Biochemist: An arginine on a strand, with a phenylalanine in the loop just beyond, marks the site on this bacterial YlxP-like protein. Our binder is a 114-residue nanobody.

The target sequence is: MPVGLIEITMRLFGVKSLKEKRSLVRPILAKLRHDFNCAVIESDAQDSHDVFVLSAVTINTSSIEMGITLDNIFKTVEHESSLPCDVTRREIFS

The starting nanobody is: QVQLQESGGGLVQAGGSLRLSCAASGSVGRINFMGWYRQAPGKQREFVAISTSSSPYYAGSVKGRFTISRDNAKNTVYLQMNSLEPEDTAVYYCNVLQRVTDYWGQGTQVTVSA

Backbone model:
Amino acid sequence: MPVGLIEITMRLFGVKSLKEKRSLVRPILAKLRHDFNCAVIESDAQDSHDVFVLSAVTINTSSIEMGITLDNIFKTVEHESSLPCDVTRREIFS
Amino acid sequence: QVQLQESGGGLVQAGGSLRLSCAASGSVGRINFMGWYRQAPGKQREFVAISTSSSPYYAGSVKGRFTISRDNAKNTVYLQMNSLEPEDTAVYYCNVLQRVTDYWGQGTQVTVSA
């Protein structure tokens, strides 16, 4: 049974406070929770308003479908934010 | 600790081109973002371009004129600046985000004369 992990790092611009950061990123987290069978959190850089780091974990019965799911999680984050994003960790555990 | 060295700045006439380079050295592990910011006299530092593992991202004022590229084997980012305008005059700073830590270069001067 594959378990997938993806960590995504996002560059923020013009964010002046952690309250403003939360307003920006909260809808992204909600969309991931709605659209995917995953658990997702802000997993690093909680004290920064210049960087946002999220991590998502998911399970599947197929490693091929797991890879597609992780890629679609990234595409969703990239499209929802319109900000620079990068995959900073991607692992599939069998 | 990451050290950044910019090069390629200079004086150019409006409509001209320059290519900036920035090489990262030192304790270089995985680098998430490499990019460029700029600061004109009397203004705040502003975003210019960022290279990611997927698509580059540009400030609206430079989109279509500037192209960022990256050589991961050399830990080097480039900024090709075409159709330069006097308002592009600034000190250009290389930026690297490694994990969650920002590193900055010392800057290279770009001056665009009318």
């Amino acid at each position: 049974m594959p378990v997938g992990l993806i960590e995504i790092t996002m560059r923020l611009f013009g964010v002046k406070s952690l309250k403003e950061k939360r307003s920006l990123v909260r809808p992204i987290l909600a969309k991931l929770r709605h659209d995917f069978n995953c658990a997702v959190i802000e997993s690093d850089a909680q004290d920064s308003h210049d960087v946002f780091v999220l991590s998502a974990v998911t399970i599947n019965t197929s490693s091929i479908e797991m890879g597609i799911t992780l890629d679609n999680i990234f595409k969703t984050v990239e499209h929802e934010s319109s900000l620079p994003c990068d995959v900073t960790r991607r692992e599939i555990f069998s | 600790q990451v050290q950044l060295q910019e090069s390629g700045g200079g004086l150019v006439q409006a409509g001209g081109s320059l290519r900036l380079s920035c090489a990262a050295s030192g304790s270089v592990g995985r680098i998430n973002f490499m990019g460029w910011y700029r600061q004109a006299p009397g203004k705040q530092r502003e975003f210019v371009a960022i290279s990611t593992s997927s698509s580059p991202y540009y400030a609206g004022s430079v989109k279509g004129r500037f192209t960022i590229s990256r050589d991961n084997a050399k830990n080097t980012v480039y900024l090709q600046m075409n159709s330069l305008e006097p308002e592009d005059t600034a000190v250009y700073y290389c930026n690297v985000l490694q994990r969650v830590t920002d590193y900055w270069g010392q800057g290279t001067q770009v001056t665009v004369s009318a």

How do they meet?

Structural biologist: Structures and outcomes here are all computed, with no measured affinity behind them. Numbering runs sequentially along each chain, without an antibody scheme. That arginine, target R11, forms a hydrogen bond with binder N95 and a salt bridge with binder D102. The phenylalanine, target F13, lies against binder Y37, F47 and I50. Binder F33, in CDR1, spans target T9 to R11 and P84 to D86, while Y57, in CDR2, rests on target L83 and P84. Each variant is compared with the parent, meaning the best design so far.

Biochemist: What happens with F33I, Y57D and L97Q, one mutation in each CDR?

Structural biologist: That variant is expected to be a far weaker binder. It has no reliable pose, so its contacts are unknown. Both rings over target P84 are removed, and the leucine against target V51 turns polar. Lost hydrophobic packing is plausible, but no single mutation can be blamed.

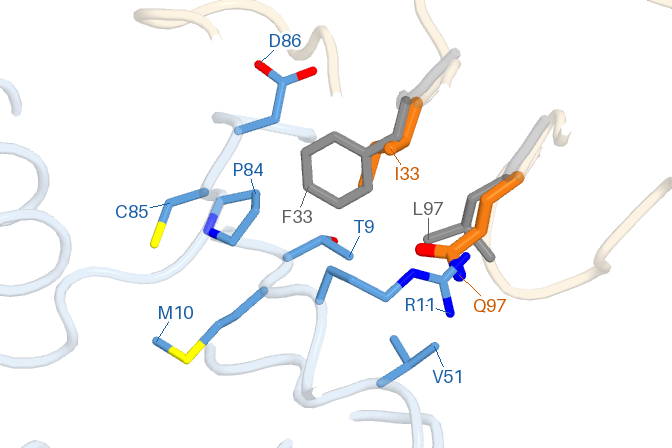
F33I and L97Q overlaid on the parent's pose near target R11, V51 and P84, with old side chains gray, new ones orange and target residues blue. Dashes in these pictures mark polar contacts in a single prediction; only those that persist from model to model count as bonds in the text.

Biochemist: And I50L, S55F and Y57F, all in CDR2?

Structural biologist: Predicted binding is about the same, so the parent stays. Binder L50 keeps target R11 and P84 but loses F13, and the new F55 only grazes target E78. F57 covers target L83 and P84 as tyrosine does, suggesting the hydroxyl is dispensable here.

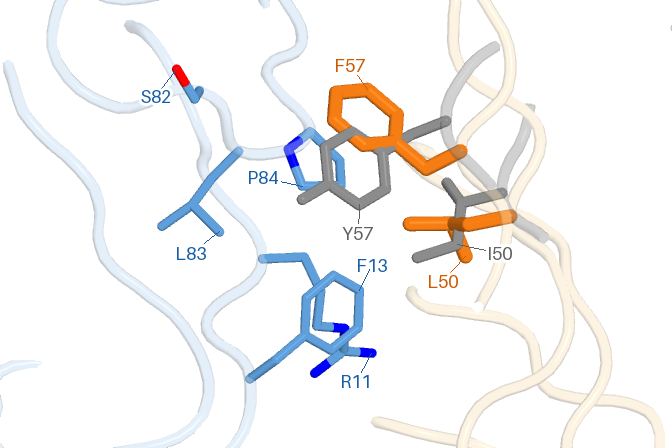
Y57F and I50L beside target R11, F13, L83 and P84.

Biochemist: What about S55G alone?

Structural biologist: It is expected to make little difference and is not kept. Neither serine nor glycine at this CDR2 position holds a lasting contact with the target, so there seems little to lose.

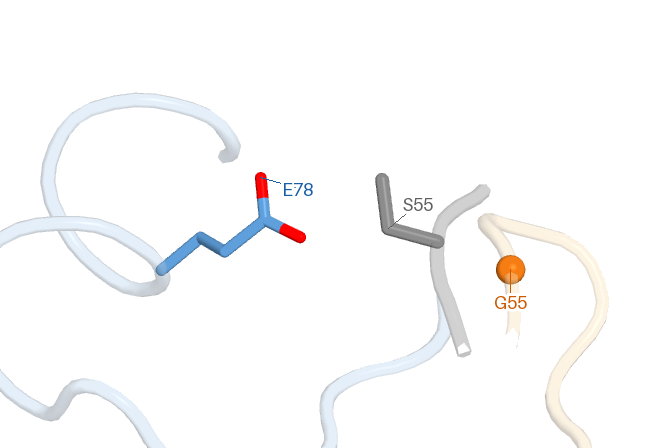
S55G with target E78.

Biochemist: How does Y57V fare?

Structural biologist: It is expected to hurt. Tyrosine lies across target L83 and P84, whereas valine reaches only P84. A short, branched side chain probably covers this loop less well than a broad ring.

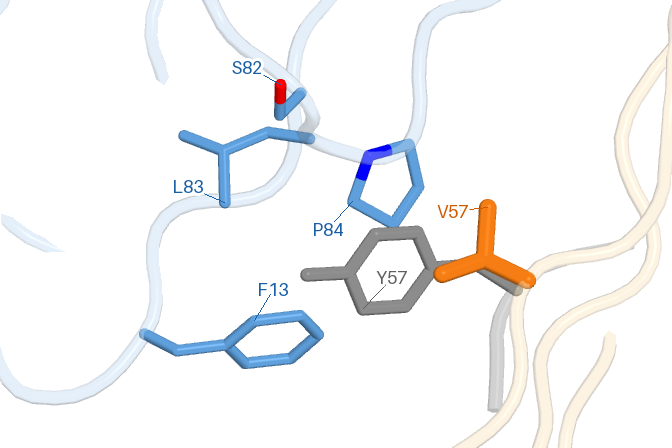
Y57V with target F13, S82, L83 and P84.

Biochemist: In CDR3, what does R99S do?

Structural biologist: Expected binding is essentially unchanged, and the parent remains. The arginine's salt bridge to target D44 disappears, and serine puts nothing steady in its place. Perhaps that charge pair gains little over contact with water.

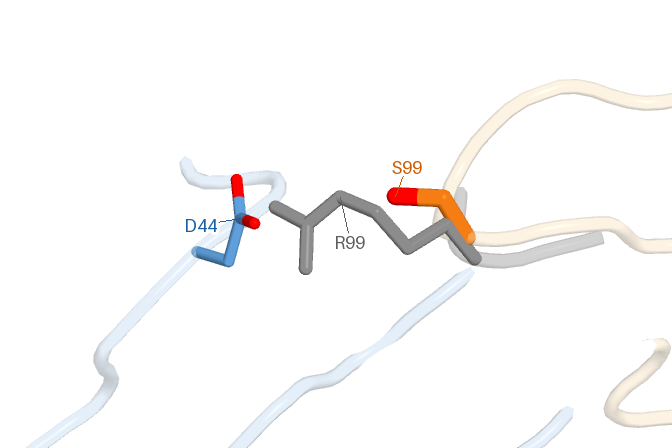
R99S with target D44.

Biochemist: And N95T, also in CDR3?

Structural biologist: This one is expected to be a weaker binder. Asparagine makes a hydrogen bond to target R11, which threonine hardly reaches. Both are polar, so the reach and geometry of the amide probably matter.

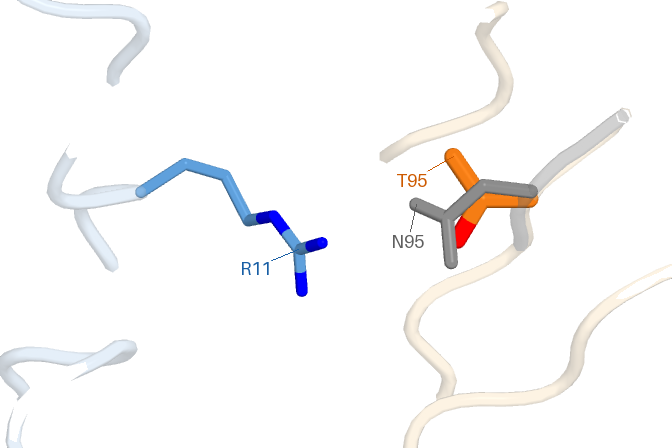
N95T with target R11.

Biochemist: What comes of S53M in CDR2?

Structural biologist: It is expected to help, and this variant becomes the parent. Serine makes a hydrogen bond to target D86; with methionine there is a backbone hydrogen bond to D86, plus packing against it. Binder N32 also gains a hydrogen bond to D86. The fuller fit around that aspartate seems to outweigh a new close approach of like charges, binder D102 and target D50.

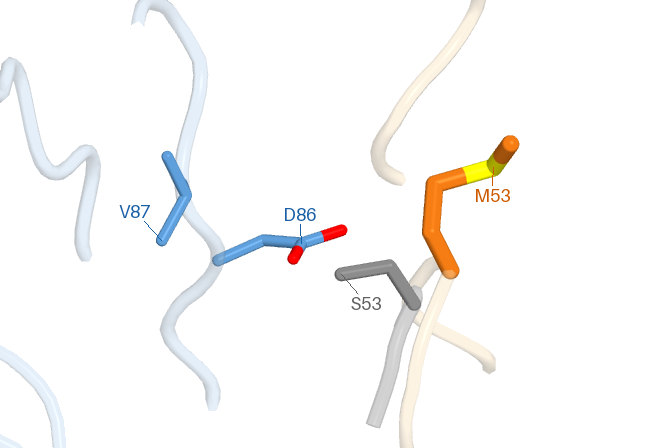
S53M with target D86 and V87.

Biochemist: With M53 in place, what does F33R do in CDR1?

Structural biologist: It is expected to hurt greatly. The parent's phenylalanine sits against target T9, P84, C85 and D86, while the arginine variant cannot be placed with confidence. A long, positively charged side chain may be hard to accommodate so near target R11.

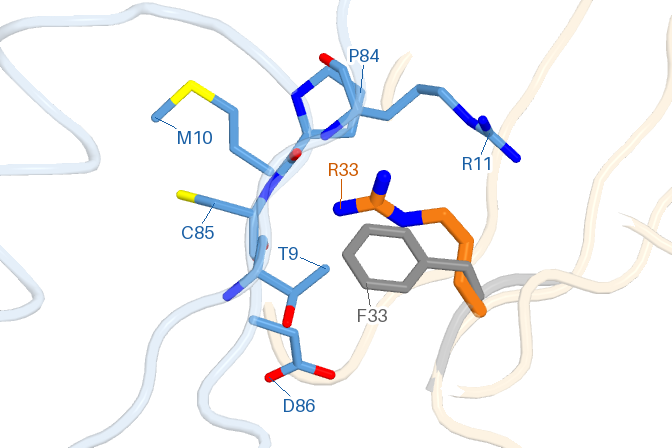
F33R overlaid on the parent's pose, with target T9 to R11 and P84 to D86.

Biochemist: Suppose F33H comes with L97I and V100T in CDR3?

Structural biologist: A much weaker binder is expected, again without a dependable pose. In the parent, L97 touches target R11 and V51, and V100 touches target D44 and A45. The mutations reshape the former and make positions 33 and 100 more polar. Any of these could disturb packing.

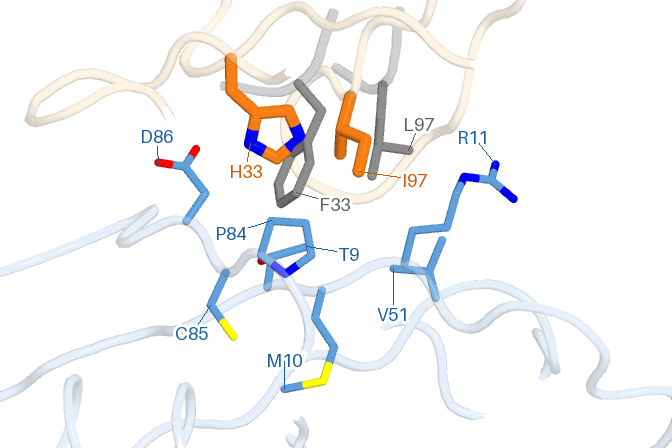
F33H and L97I with target T9, R11, V51, P84 and D86.

Biochemist: What about Y57I in CDR2?

Structural biologist: That is expected to hurt badly. In this parent, tyrosine hydrogen-bonds to target E78 and covers L83 and P84; isoleucine retains only P84. Target D86 also loses its packing with binder T52 and its backbone hydrogen bond with M53. New hydrogen bonds, from binder R30 to the target V87 backbone and from binder S54 to E78, apparently do not compensate.

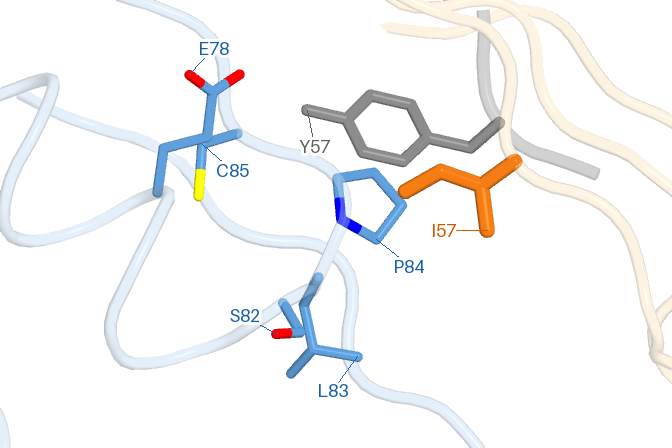
Y57I with target E78 and S82 to C85.

Biochemist: And F33Q in CDR1, with M53R and Y57M in CDR2?

Structural biologist: The combination is expected to be a far weaker binder, and no trustworthy pose emerges. Flexible chains replace both rings on target P84, and the methionine against target D86 goes. Arginine might look a natural partner for that aspartate, but its own effect cannot be separated here.

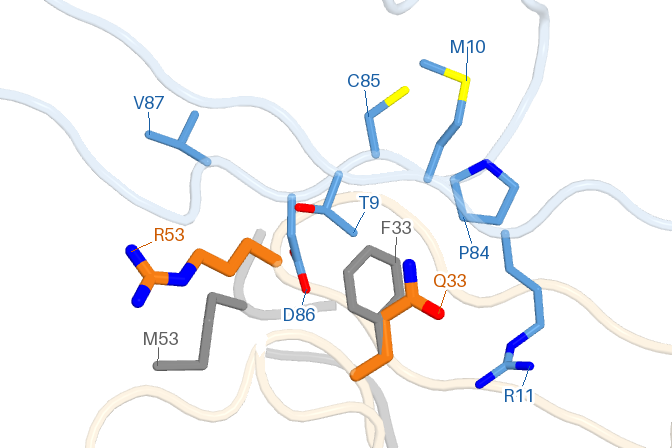
F33Q and M53R with target T9 to R11 and P84 to V87.

Biochemist: How about F33R, M53F and D102Y, across the three CDRs?

Structural biologist: Together they are expected to hurt severely, leaving the binder's placement uncertain. D102Y removes the negative charge near target D50, but that same charge pairs with target R11. Since F33R alone already carries a large predicted penalty, we learn little about its companions.

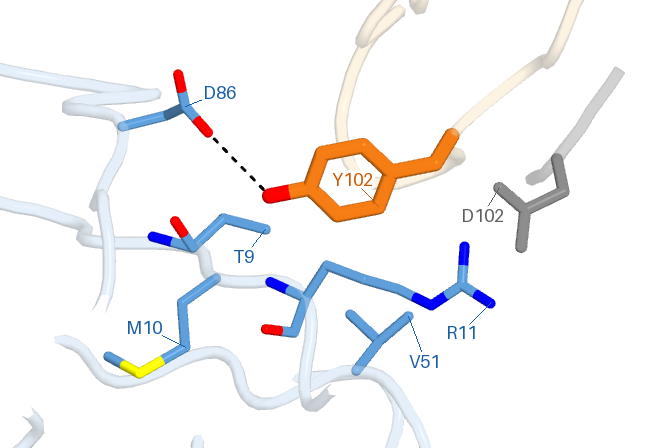
D102Y with target T9, M10, R11, V51 and D86.

Biochemist: What of N32I and F33V in CDR1, with Y57W in CDR2?

Structural biologist: This is expected to be a much weaker binder. Tryptophan spreads over target S82, L83 and P84, but valine holds none of the phenylalanine's contacts. Binder I32 still touches target D86 and T88, without the hydrogen bond to D86. The disengaged position 33 is a reasonable suspect, though it is not isolated.

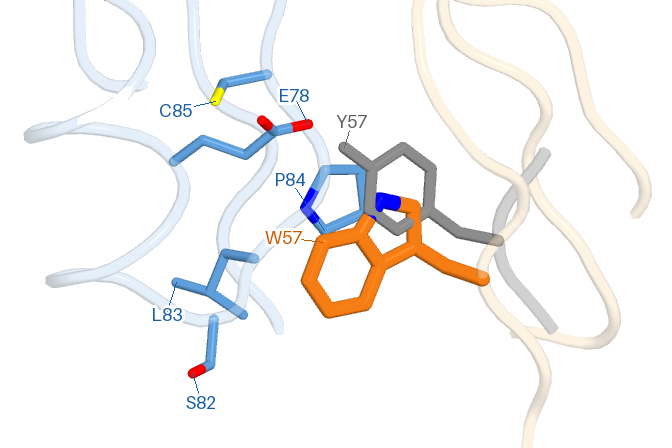
Y57W with target E78 and S82 to C85.

Biochemist: And S55F in CDR2, with V100N and D102F in CDR3?

Structural biologist: They are expected to hurt a great deal, and there is no credible pose to inspect. Phenylalanine cannot replace the binder's salt bridge to target R11, and asparagine changes the nonpolar surface facing target D44 and A45. S55F appears in an earlier neutral combination, which tentatively points toward the CDR3 mutations.

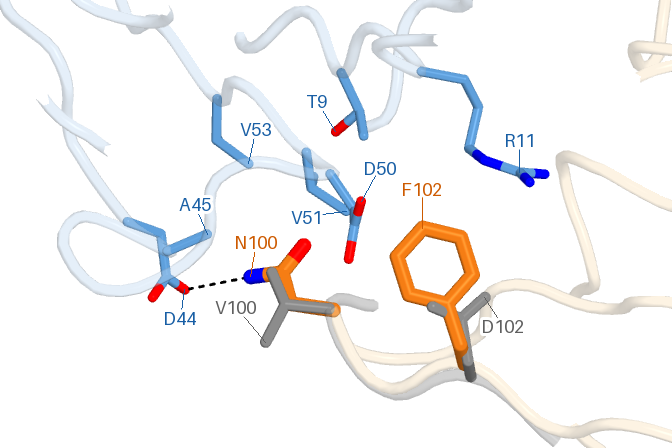
V100N and D102F with target R11, D44, A45 and D50.

Biochemist: What do N32S, S54N and R99F do, one in each CDR?

Structural biologist: The variant is expected to be a weaker binder. Binder S32 touches target D86 but loses the hydrogen bond to it and the contact with T88. N54 picks up target F74, while F99 gives up the salt bridge to target D44. Binder T52 and M53 also let go of D86. As R99S is neutral earlier, loosening around D86 seems the likelier cause.

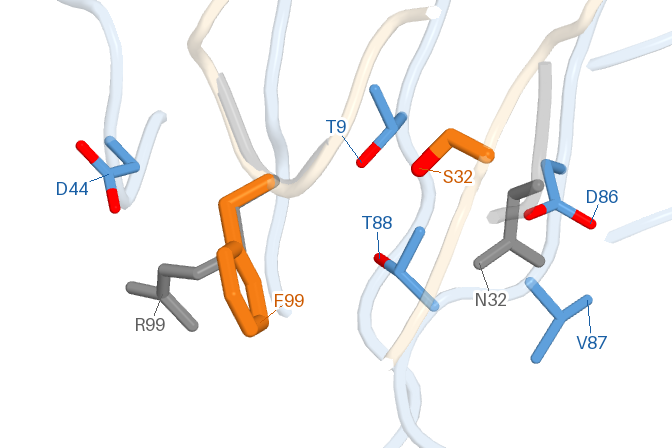
N32S and R99F with target D44, D86 and T88.

Biochemist: And F33Q, T52A and N95L, again spread over the CDRs?

Structural biologist: That set is expected to hurt. Glutamine trades the ring's packing for hydrogen bonds to target R11, D86 and the P84 backbone. Alanine touches target P84 instead of D86, and leucine loses the asparagine's hydrogen bond to R11. Binder Y37 and I50 also come off target F13. The loss at position 95 echoes N95T, but the blame may be shared.

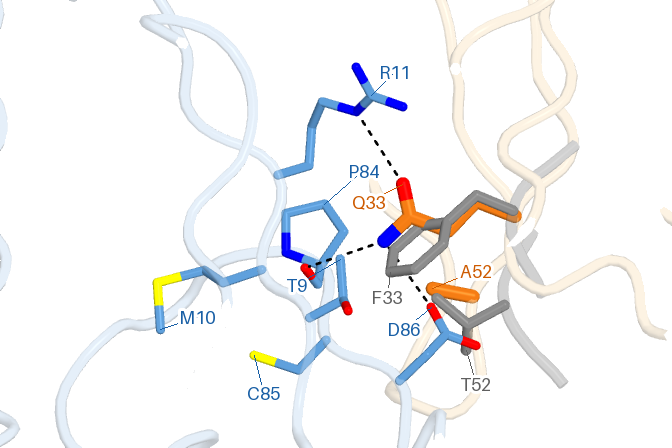
F33Q and T52A with target T9 to R11 and P84 to D86.

Biochemist: What about N32L and F33I in CDR1, with S55K in CDR2?

Structural biologist: This variant is expected to be a stronger binder, and it becomes the parent. Binder L32 rests on target D86 and T88 without the old hydrogen bond, and I33 keeps target C85 and D86 while giving up T9 and P84. K55 lies against target E78, which serine only brushes; their opposite charges may suit each other, although no salt bridge is modelled.

Binder S54 gains packing on target F74 and a hydrogen bond to E78, and Y57 bonds to the target L83 backbone. Binder D102 no longer sits close to target D50. No mutation earns the credit alone, but F33I, also present in the first variant, is evidently acceptable in this company.

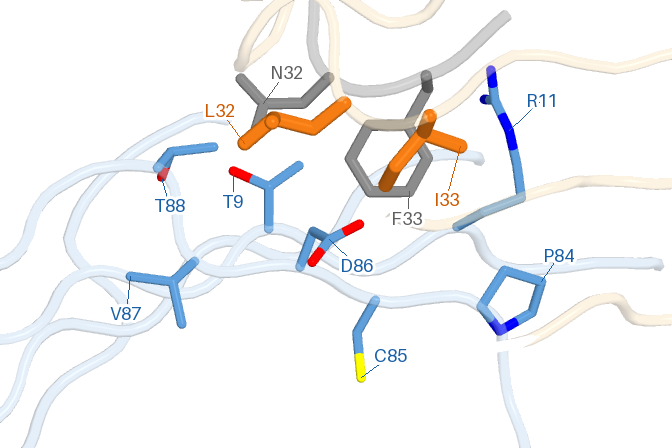
F33I and N32L with target T9, R11 and P84 to T88.

Biochemist: How does Y57I behave on this parent?

Structural biologist: It is again expected to hurt greatly. Isoleucine touches both target L83 and P84 this time, but the hydrogen bond to the L83 backbone goes. Binder S54, K55 and V100 lose their packing on target F74, E78 and A45, respectively. The ring may help seat the wider interface.

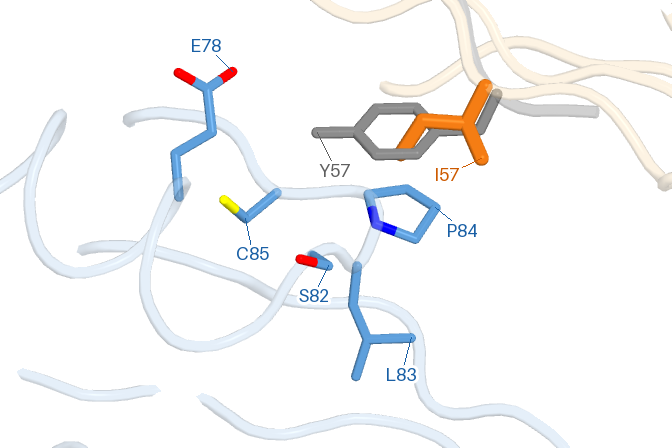
Y57I beside target E78, S82, L83, P84 and C85.

Biochemist: And S54R in CDR2?

Structural biologist: A weaker binder is expected, so the parent stays. Arginine keeps contact with target F74 and replaces serine's hydrogen bond to E78 with packing and a salt bridge. However, binder K55 loses E78, and framework Y37 loses target F13. Arginine may be competing with the neighbouring lysine for the same glutamate.

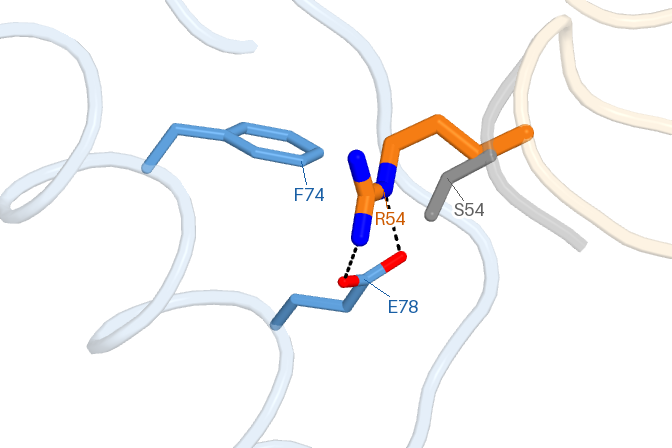
S54R with target F74 and E78.

Biochemist: Which design comes out best overall?

Structural biologist: The one carrying N32L, F33I, S53M and S55K. It is expected to be a far stronger binder than the start, and its interface is predicted with confidence.

Its sequence is: QVQLQESGGGLVQAGGSLRLSCAASGSVGRILIMGWYRQAPGKQREFVAISTMSKPYYAGSVKGRFTISRDNAKNTVYLQMNSLEPEDTAVYYCNVLQRVTDYWGQGTQVTVSA

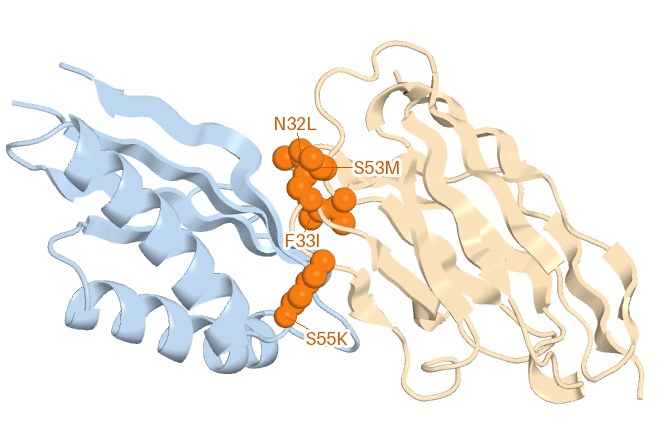
The whole final complex, with the target pale blue, the binder pale orange and the side chains of N32L, F33I, S53M and S55K as orange spheres.

Biochemist: So what does this target want from a binder?

Structural biologist: The predictions favor an aromatic ring at binder position 57 over target L83 and P84, with tyrosine best supported. Along the target strand from C85 to T88, they favor methionine at 53 and hydrophobic side chains at 32 and 33, where leucine and isoleucine are supported only as a set with K55. At target E78, they favor a small hydrogen-bonding serine at 54 beside that lysine.

Around target R11, they favor keeping the binder's N95 amide and, less certainly, the D102 carboxylate. Framework Y37 and F47 cover target F13, and L97 and V100 add nonpolar packing, though none of these is varied alone. Binder R99 looks dispensable in the starting design, but pairs with target E7 and D44 in the final one.

The predictions argue against arginine at 33 or 54, valine or isoleucine at 57, and threonine at 95. Above all, they favor additions that leave the surrounding fit intact, since a new hydrogen bond or salt bridge can come with packing lost elsewhere.